Redesigning a nanobody against QueD

The target was 6-carboxytetrahydropterin synthase QueD from Ignisphaera aggregans.

Target sequence: MRYRVGVREYFSAAHRIENHQGPCRNLHGHTYIVDVEVESNSLSEMNMVIDIILLKKIARDAIEVLDHTYLNEVFRDKNVTSELIATYILERICTSLKALGITFLGIKVRIYESPTSWIEVEYP

Starting nanobody, numbered sequentially along the chain: EVQLLESGGGLVQPGGSLRLSCAASGRTSGIYAMGWFRQAPGKGREFVATIWWSVGVTYYGDSVKGRFTISRDNSKNTAYLQMNSLRAEDTAVYYCAAADNPKLDLRSPDSYDYWGQGTQVTVSS

Computed backbone of the complex, before any changes:
Amino acid sequence: MRYRVGVREYFSAAHRIENHQGPCRNLHGHTYIVDVEVESNSLSEMNMVIDIILLKKIARDAIEVLDHTYLNEVFRDKNVTSELIATYILERICTSLKALGITFLGIKVRIYESPTSWIEVEYP
Amino acid sequence: EVQLLESGGGLVQPGGSLRLSCAASGRTSGIYAMGWFRQAPGKGREFVATIWWSVGVTYYGDSVKGRFTISRDNSKNTAYLQMNSLRAEDTAVYYCAAADNPKLDLRSPDSYDYWGQGTQVTVSS
Repeated sequence: MRYRVGVREYFSAAHRIENHQGPCRNLHGHTYIVDVEVESNSLSEMNMVIDIILLKKIARDAIEVLDHTYLNEVFRDKNVTSELIATYILERICTSLKALGITFLGIKVRIYESPTSWIEVEYP
Repeated sequence: EVQLLESGGGLVQPGGSLRLSCAASGRTSGIYAMGWFRQAPGKGREFVATIWWSVGVTYYGDSVKGRFTISRDNSKNTAYLQMNSLRAEDTAVYYCAAADNPKLDLRSPDSYDYWGQGTQVTVSS
């Protein structure tokens, strides 16, 4: 048996286009839709992979630190991409699940860059 | 509470290599990033490198890119810093740091909650 449980969240953040020639910057606001999925082959004593309310809280907490921020400051001296943002969110979720002693086969994070395009990362 | 213990410092010739280790113990399950900072005499702490604990994504300071490599072994709760092509300006006390709270700037010392005692690296000119 393989079980998957998923939640959808969203956040808004800004980023800038860095310019070598001076302080010229273009600030962009962006709404990101984020899907988080946890896979397991086992259930808890409550017959769940993870409580969906708890998973929503974990996902929201991971995303909320990015909400209303300048993403370039989180990832200074890096090109900020949806792949990097998704990987950060996945790291935070993984840390939270491990701290709670929750076992899993995998975690998947998908970020929609537009209504019709997305980037997805999976761990392991 | 998390304790960090650095090892592997020492004296090395310019162009040489050295590998630092940082073993974490205590309540380590909440750590999501570990990193290295360095401090030369009379200067503030400079960001060297950091790694996201689970997924292994790495960041480097500009002065060490291409020369230093951070890695980890989750089973040993240990981070490593492989330092190659060492230069006199790399001489410093190297500090291991760990983060268990969300922070936006992992290059800032303020984003790290736990610190080691430091290990001396000396590159003789």

All structures and binding effects here were computed rather than measured, and they may be mistaken.

The first design changed Y to W at position 32, in CDR1, and R to S at position 107, in CDR3. Predicted binding weakened relative to the starting nanobody. Y32 had rested against target T95, while R107 had lain along target R76 and hydrogen bonded to its backbone. Serine is probably too short to do the same, but the variant could not be placed reliably, and neither substitution could be blamed alone.

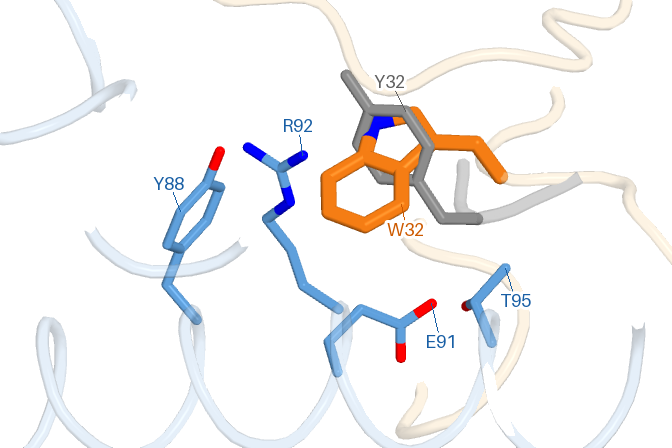
Y to W at position 32 near target Y88, E91, R92 and T95, with the old side chain gray, the new one orange and target residues blue. Here and below, any dashes link polar atoms that lie close in one sampled model; a bond that most other predictions lack is treated as absent in the text.

The next design paired G to K at position 30 with R to D at position 107, and in predicted binding it was a step backward. G30, in CDR1, had only grazed target T95. Aspartate at 107 would put a negative charge near target D77, a possible source of repulsion, though the binding mode was too uncertain to tell.

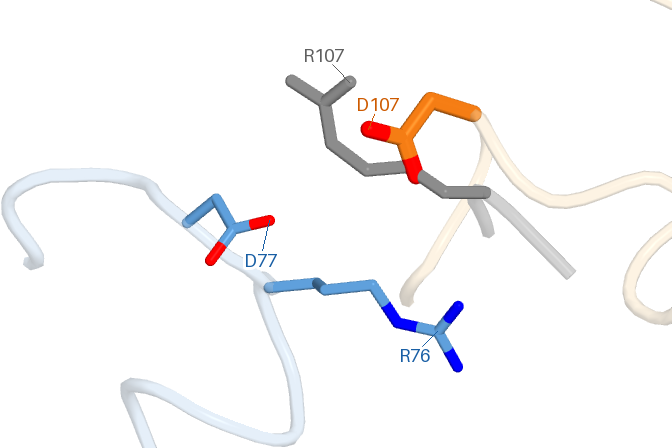
R to D at position 107, with target R76 and D77.

With W to L at position 52 and D to H at position 105, modelled binding worsened sharply. W52, in CDR2, had spread across target F75, L84, T87, Y88 and E91, and D105, in CDR3, had formed a salt bridge with target R76. Leucine offers less surface, and histidine lacks the negative charge. Either loss could have mattered, and no dependable structure emerged to distinguish them.

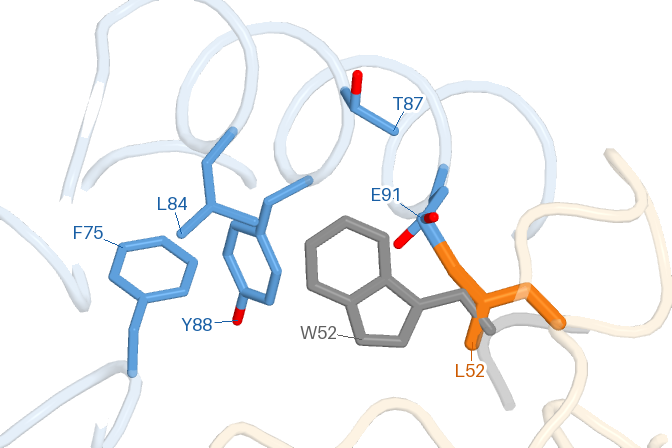
W to L at position 52, with target F75, L84, T87, Y88 and E91.

For S to K at position 54 with T to D at position 58, both in CDR2, the prediction was far worse. S54 had hydrogen bonded to target E91, K98 and Y123 and touched C94, whereas T58 had no lasting contact. A lysine beside target K98 might be repelled, but that was only an inference from a double substitution with an unresolved pose.

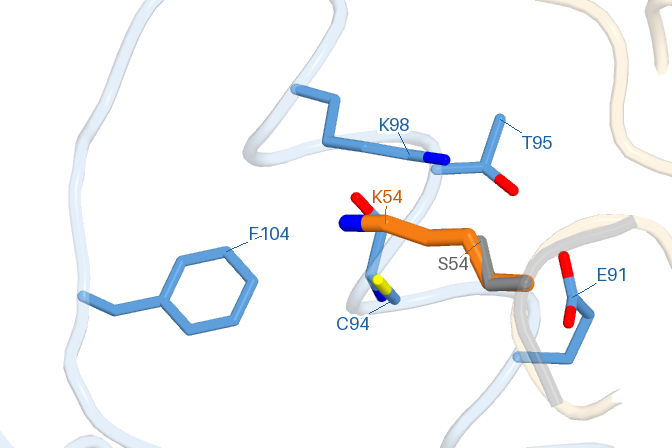
S to K at position 54, laid onto the earlier design's pose, with target E91, C94, T95, K98 and F104.

Changing Y to Q at position 59, in CDR2, and R to Q at position 107 sent predicted binding downward. Y59 had merely brushed target F75 and L84, so R107 had more to lose. Replacing that arginine was also common to three weaker designs, although each carried a second substitution and none settled into a trustworthy pose.

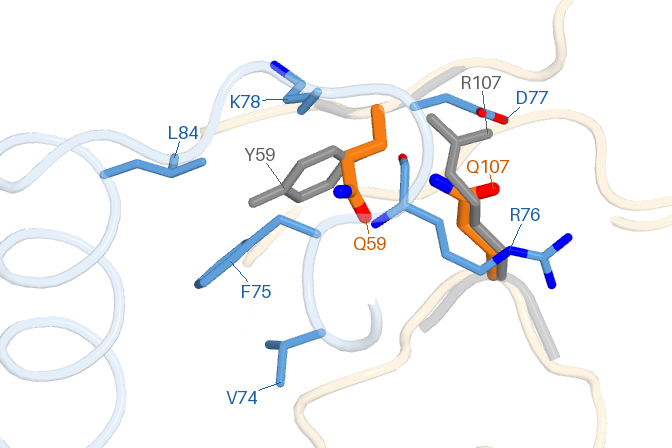
R to Q at position 107 and Y to Q at position 59, laid onto the earlier design's pose, with target V74, F75, R76, D77, K78 and L84.

As a result of W to F at position 52, made alone, predicted affinity fell. Phenylalanine kept an aromatic ring, but it may have been too small to span the patch from target F75 to E91 as tryptophan had. Its own contacts could not be assigned with confidence.

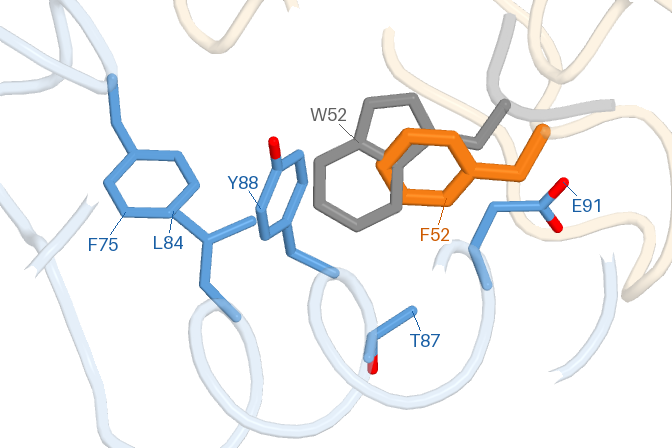
W to F at position 52, with target F75, L84, T87, Y88 and E91.

The substitution of S to Y at position 54 improved predicted binding greatly. The backbone hydrogen bond to target E91 survived, while serine's other hydrogen bonds gave way to packing against E91, C94, T95, K98 and Y123. Binder W53 also gained a backbone hydrogen bond to E91. This stretch of helix and the neighboring strand apparently suited a side chain that covered them better than a small polar one. The design became the current lead.

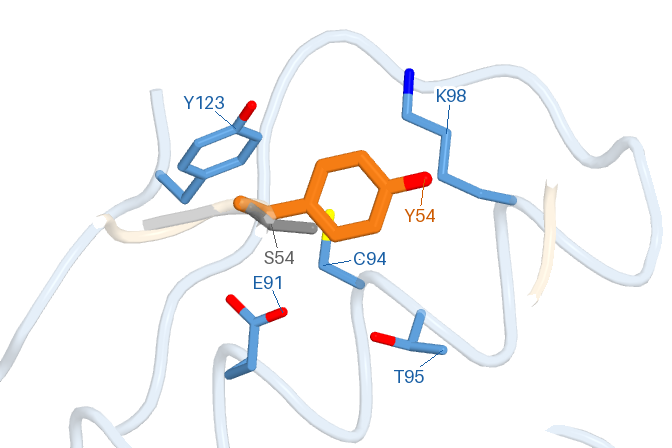
S to Y at position 54, with target E91, C94, T95, K98 and Y123.

On that background, Y to R at position 59 was neither a gain nor a loss in computed binding. Y59 had come to lie against target K78, and arginine instead formed a salt bridge with target D77. However, binder R107 lost its own bridge to D77, and a few other contacts came and went. One charge pair seemed simply to have replaced another, and Y59 was retained.

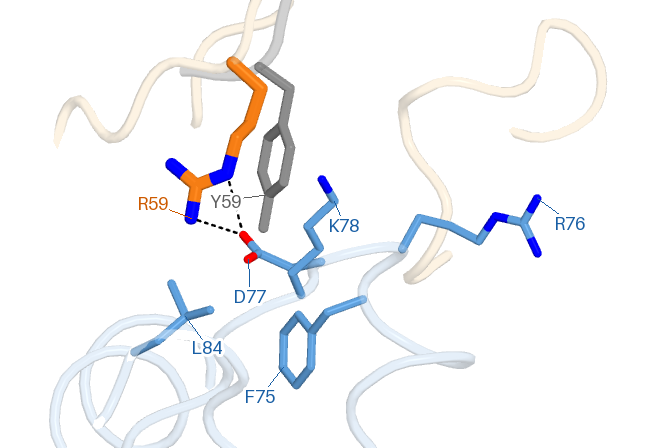
Y to R at position 59, with target F75, R76, D77, K78 and L84.

When Y was changed to I at position 54, modelled binding worsened. Isoleucine kept the backbone hydrogen bond and the packing on target E91, C94 and Y123, but it no longer met T95 or K98, and binder Y32 lost contact with target R92. The reduced coverage of the helix was a plausible cause.

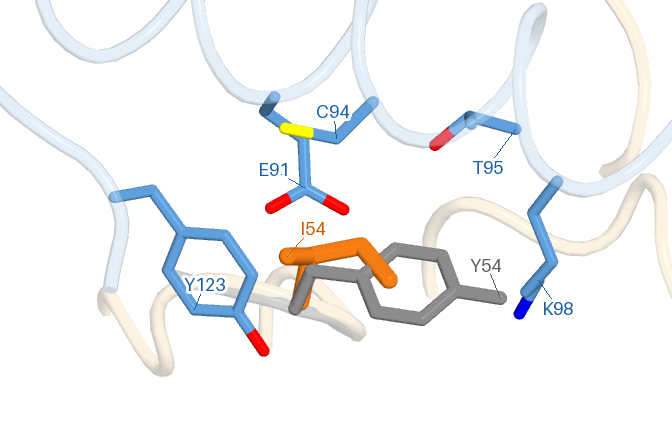
Y to I at position 54, with target E91, C94, T95, K98 and Y123.

For Y to V at position 32, the prediction was much worse than for the current lead. Tyrosine had touched both target R92 and T95, whereas valine reached only T95, and binder Y54 lost its contact with target Y123. Valine was probably too short to bridge these adjacent turns of the helix.

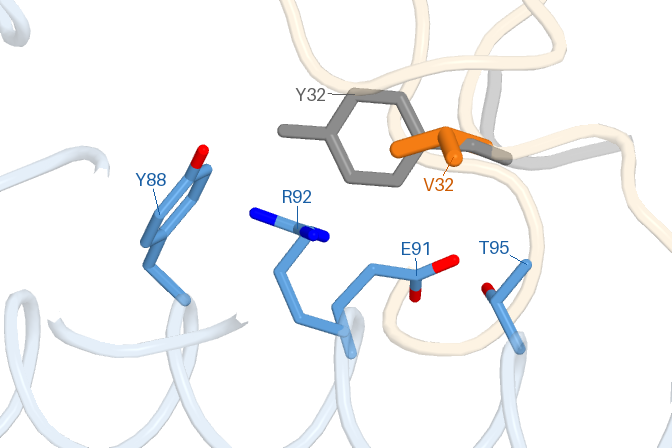
Y to V at position 32, with target Y88, E91, R92 and T95.

The substitution of L to A at position 104, in CDR3, moved predicted binding upward. Leucine had packed on target V65 and V74, while alanine sat against V74, F75 and Y88. The smaller side chain seemed to let the loop settle closer, since binder D105 gained a backbone-to-backbone hydrogen bond with V74 and packing against R76. Binder S29 also reached target A99, although W53 lost its bond to E91, and T58 and Y59 let go of K78. This became the current lead, carrying Y54 and A104.

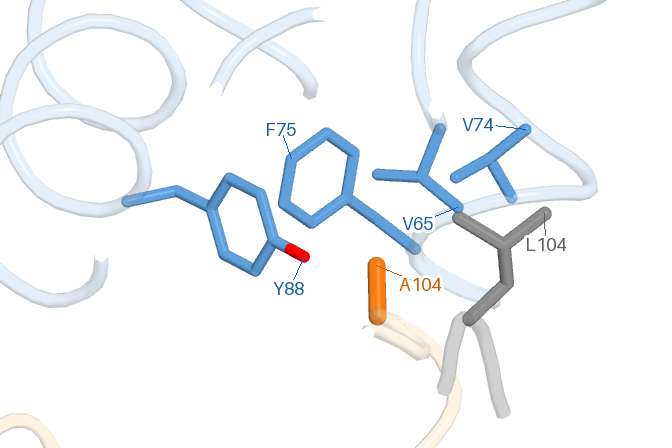
L to A at position 104, with target V65, V74, F75 and Y88.

Following S to A at position 29 and R to K at position 107, expected affinity dropped. Alanine only skimmed the surface around target A99, where serine had packed. Lysine formed a salt bridge with target D77 but lacked arginine's hydrogen bonds to the backbone of F75 and R76, and binder D105 lost its bond to V74. The W53, T58 and Y59 contacts returned without making up the difference. Keeping a positive charge was perhaps not enough, though position 29 may have shared the blame.

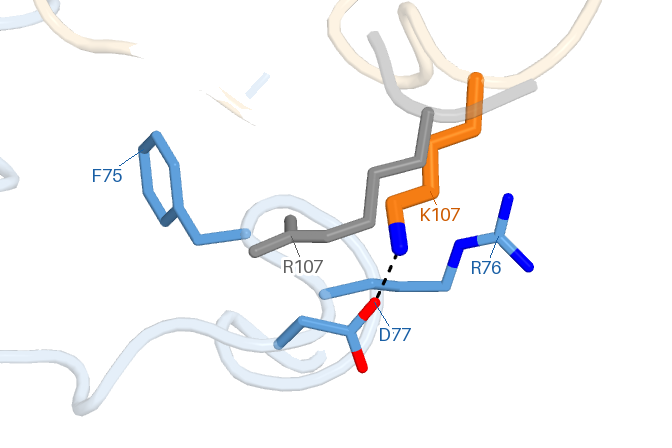
R to K at position 107, with target F75, R76 and D77.

The single substitution of D to S at position 105 weakened predicted binding. The salt bridge and packing with target R76 disappeared along with the backbone bond to V74, leaving serine with just a glancing contact at target E73. Binder A104 also came off V74, and the W53, T58 and Y59 contacts again reappeared. The aspartate's charge probably helped hold this part of CDR3 in place.

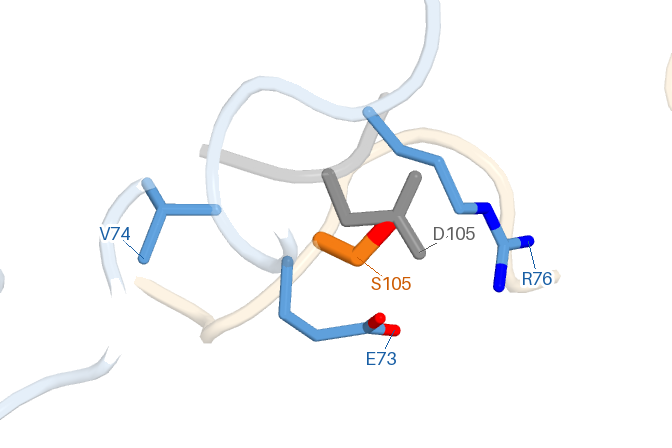
D to S at position 105, with target E73, V74 and R76.

In computed binding, Y to L at position 32 together with A to K at position 33 was an improvement over the current lead. Leucine kept the contacts with target R92 and T95 and added E91, suggesting that adequate reach mattered more here than a ring. Neither residue at 33 made a persistent target contact, but an indirect effect was possible, so the credit belonged to the pair. Binder V55, V57 and Y59 gained packing on target L90, T87 and L84, respectively, while S29 left A99 and W52 left F75 and L84. Both substitutions were carried forward.

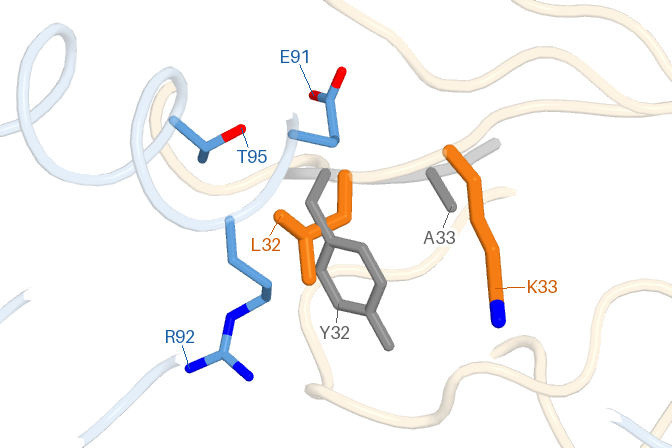
Y to L at position 32 and A to K at position 33, with target E91, R92 and T95.

With Y to V at position 54, modelled binding held about level. Valine kept the backbone hydrogen bond and all five of tyrosine's packing partners, though binder A104 lost contact with target V74. The contacts did not explain why valine covered the patch when the larger isoleucine had not, and the two were tested on different backgrounds. Tyrosine stayed.

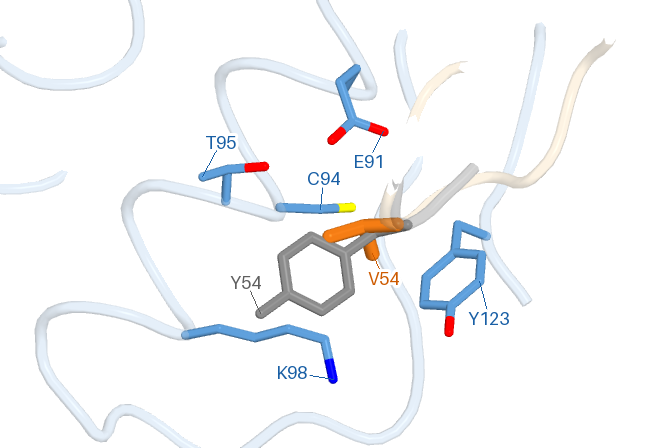
Y to V at position 54, with target E91, C94, T95, K98 and Y123.

The best design overall carried L32, K33, Y54 and A104. It was predicted to bind far better than the starting nanobody, with a confidently modelled interface.

Final sequence: EVQLLESGGGLVQPGGSLRLSCAASGRTSGILKMGWFRQAPGKGREFVATIWWYVGVTYYGDSVKGRFTISRDNSKNTAYLQMNSLRAEDTAVYYCAAADNPKADLRSPDSYDYWGQGTQVTVSS

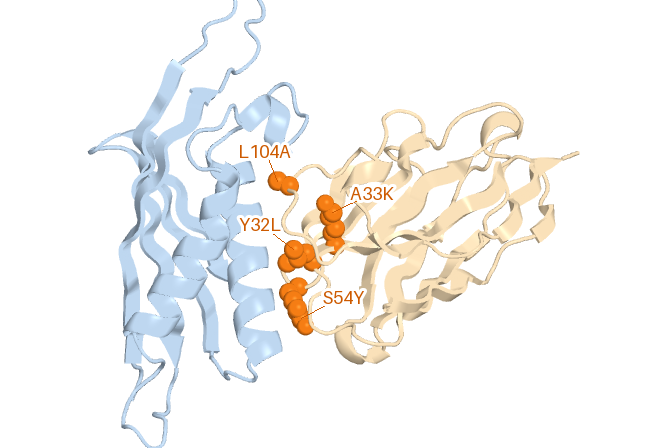
The final complex, with the target pale blue, the binder pale orange and the side chains that differ from the start as orange spheres.

The predictions favor a binder that covers the target helix around E91, with backbone hydrogen bonds to that residue from binder positions 54 and 55. Position 54 wants an uncharged side chain that also meets C94, T95, K98 and Y123, as tyrosine did and valine did on the later background. Position 52 favors tryptophan against Y88 and E91, and position 32 needs enough reach for both R92 and T95, supplied by tyrosine or by leucine alongside K33. V55, V57 and Y59 extend the packing over target L90, T87 and L84.

In CDR3, the predictions favor a small alanine at 104 against target V74, F75 and Y88, and an aspartate at 105 paired with target R76, while binder P102 contacts V65 and Y88. They argue against shrinking W52, placing valine at 32, isoleucine at 54 or removing the charge at 105. Lysine at 54 and replacements of R107 also look risky, though these were tested only in pairs and R107 was not among the main contacts of the final design.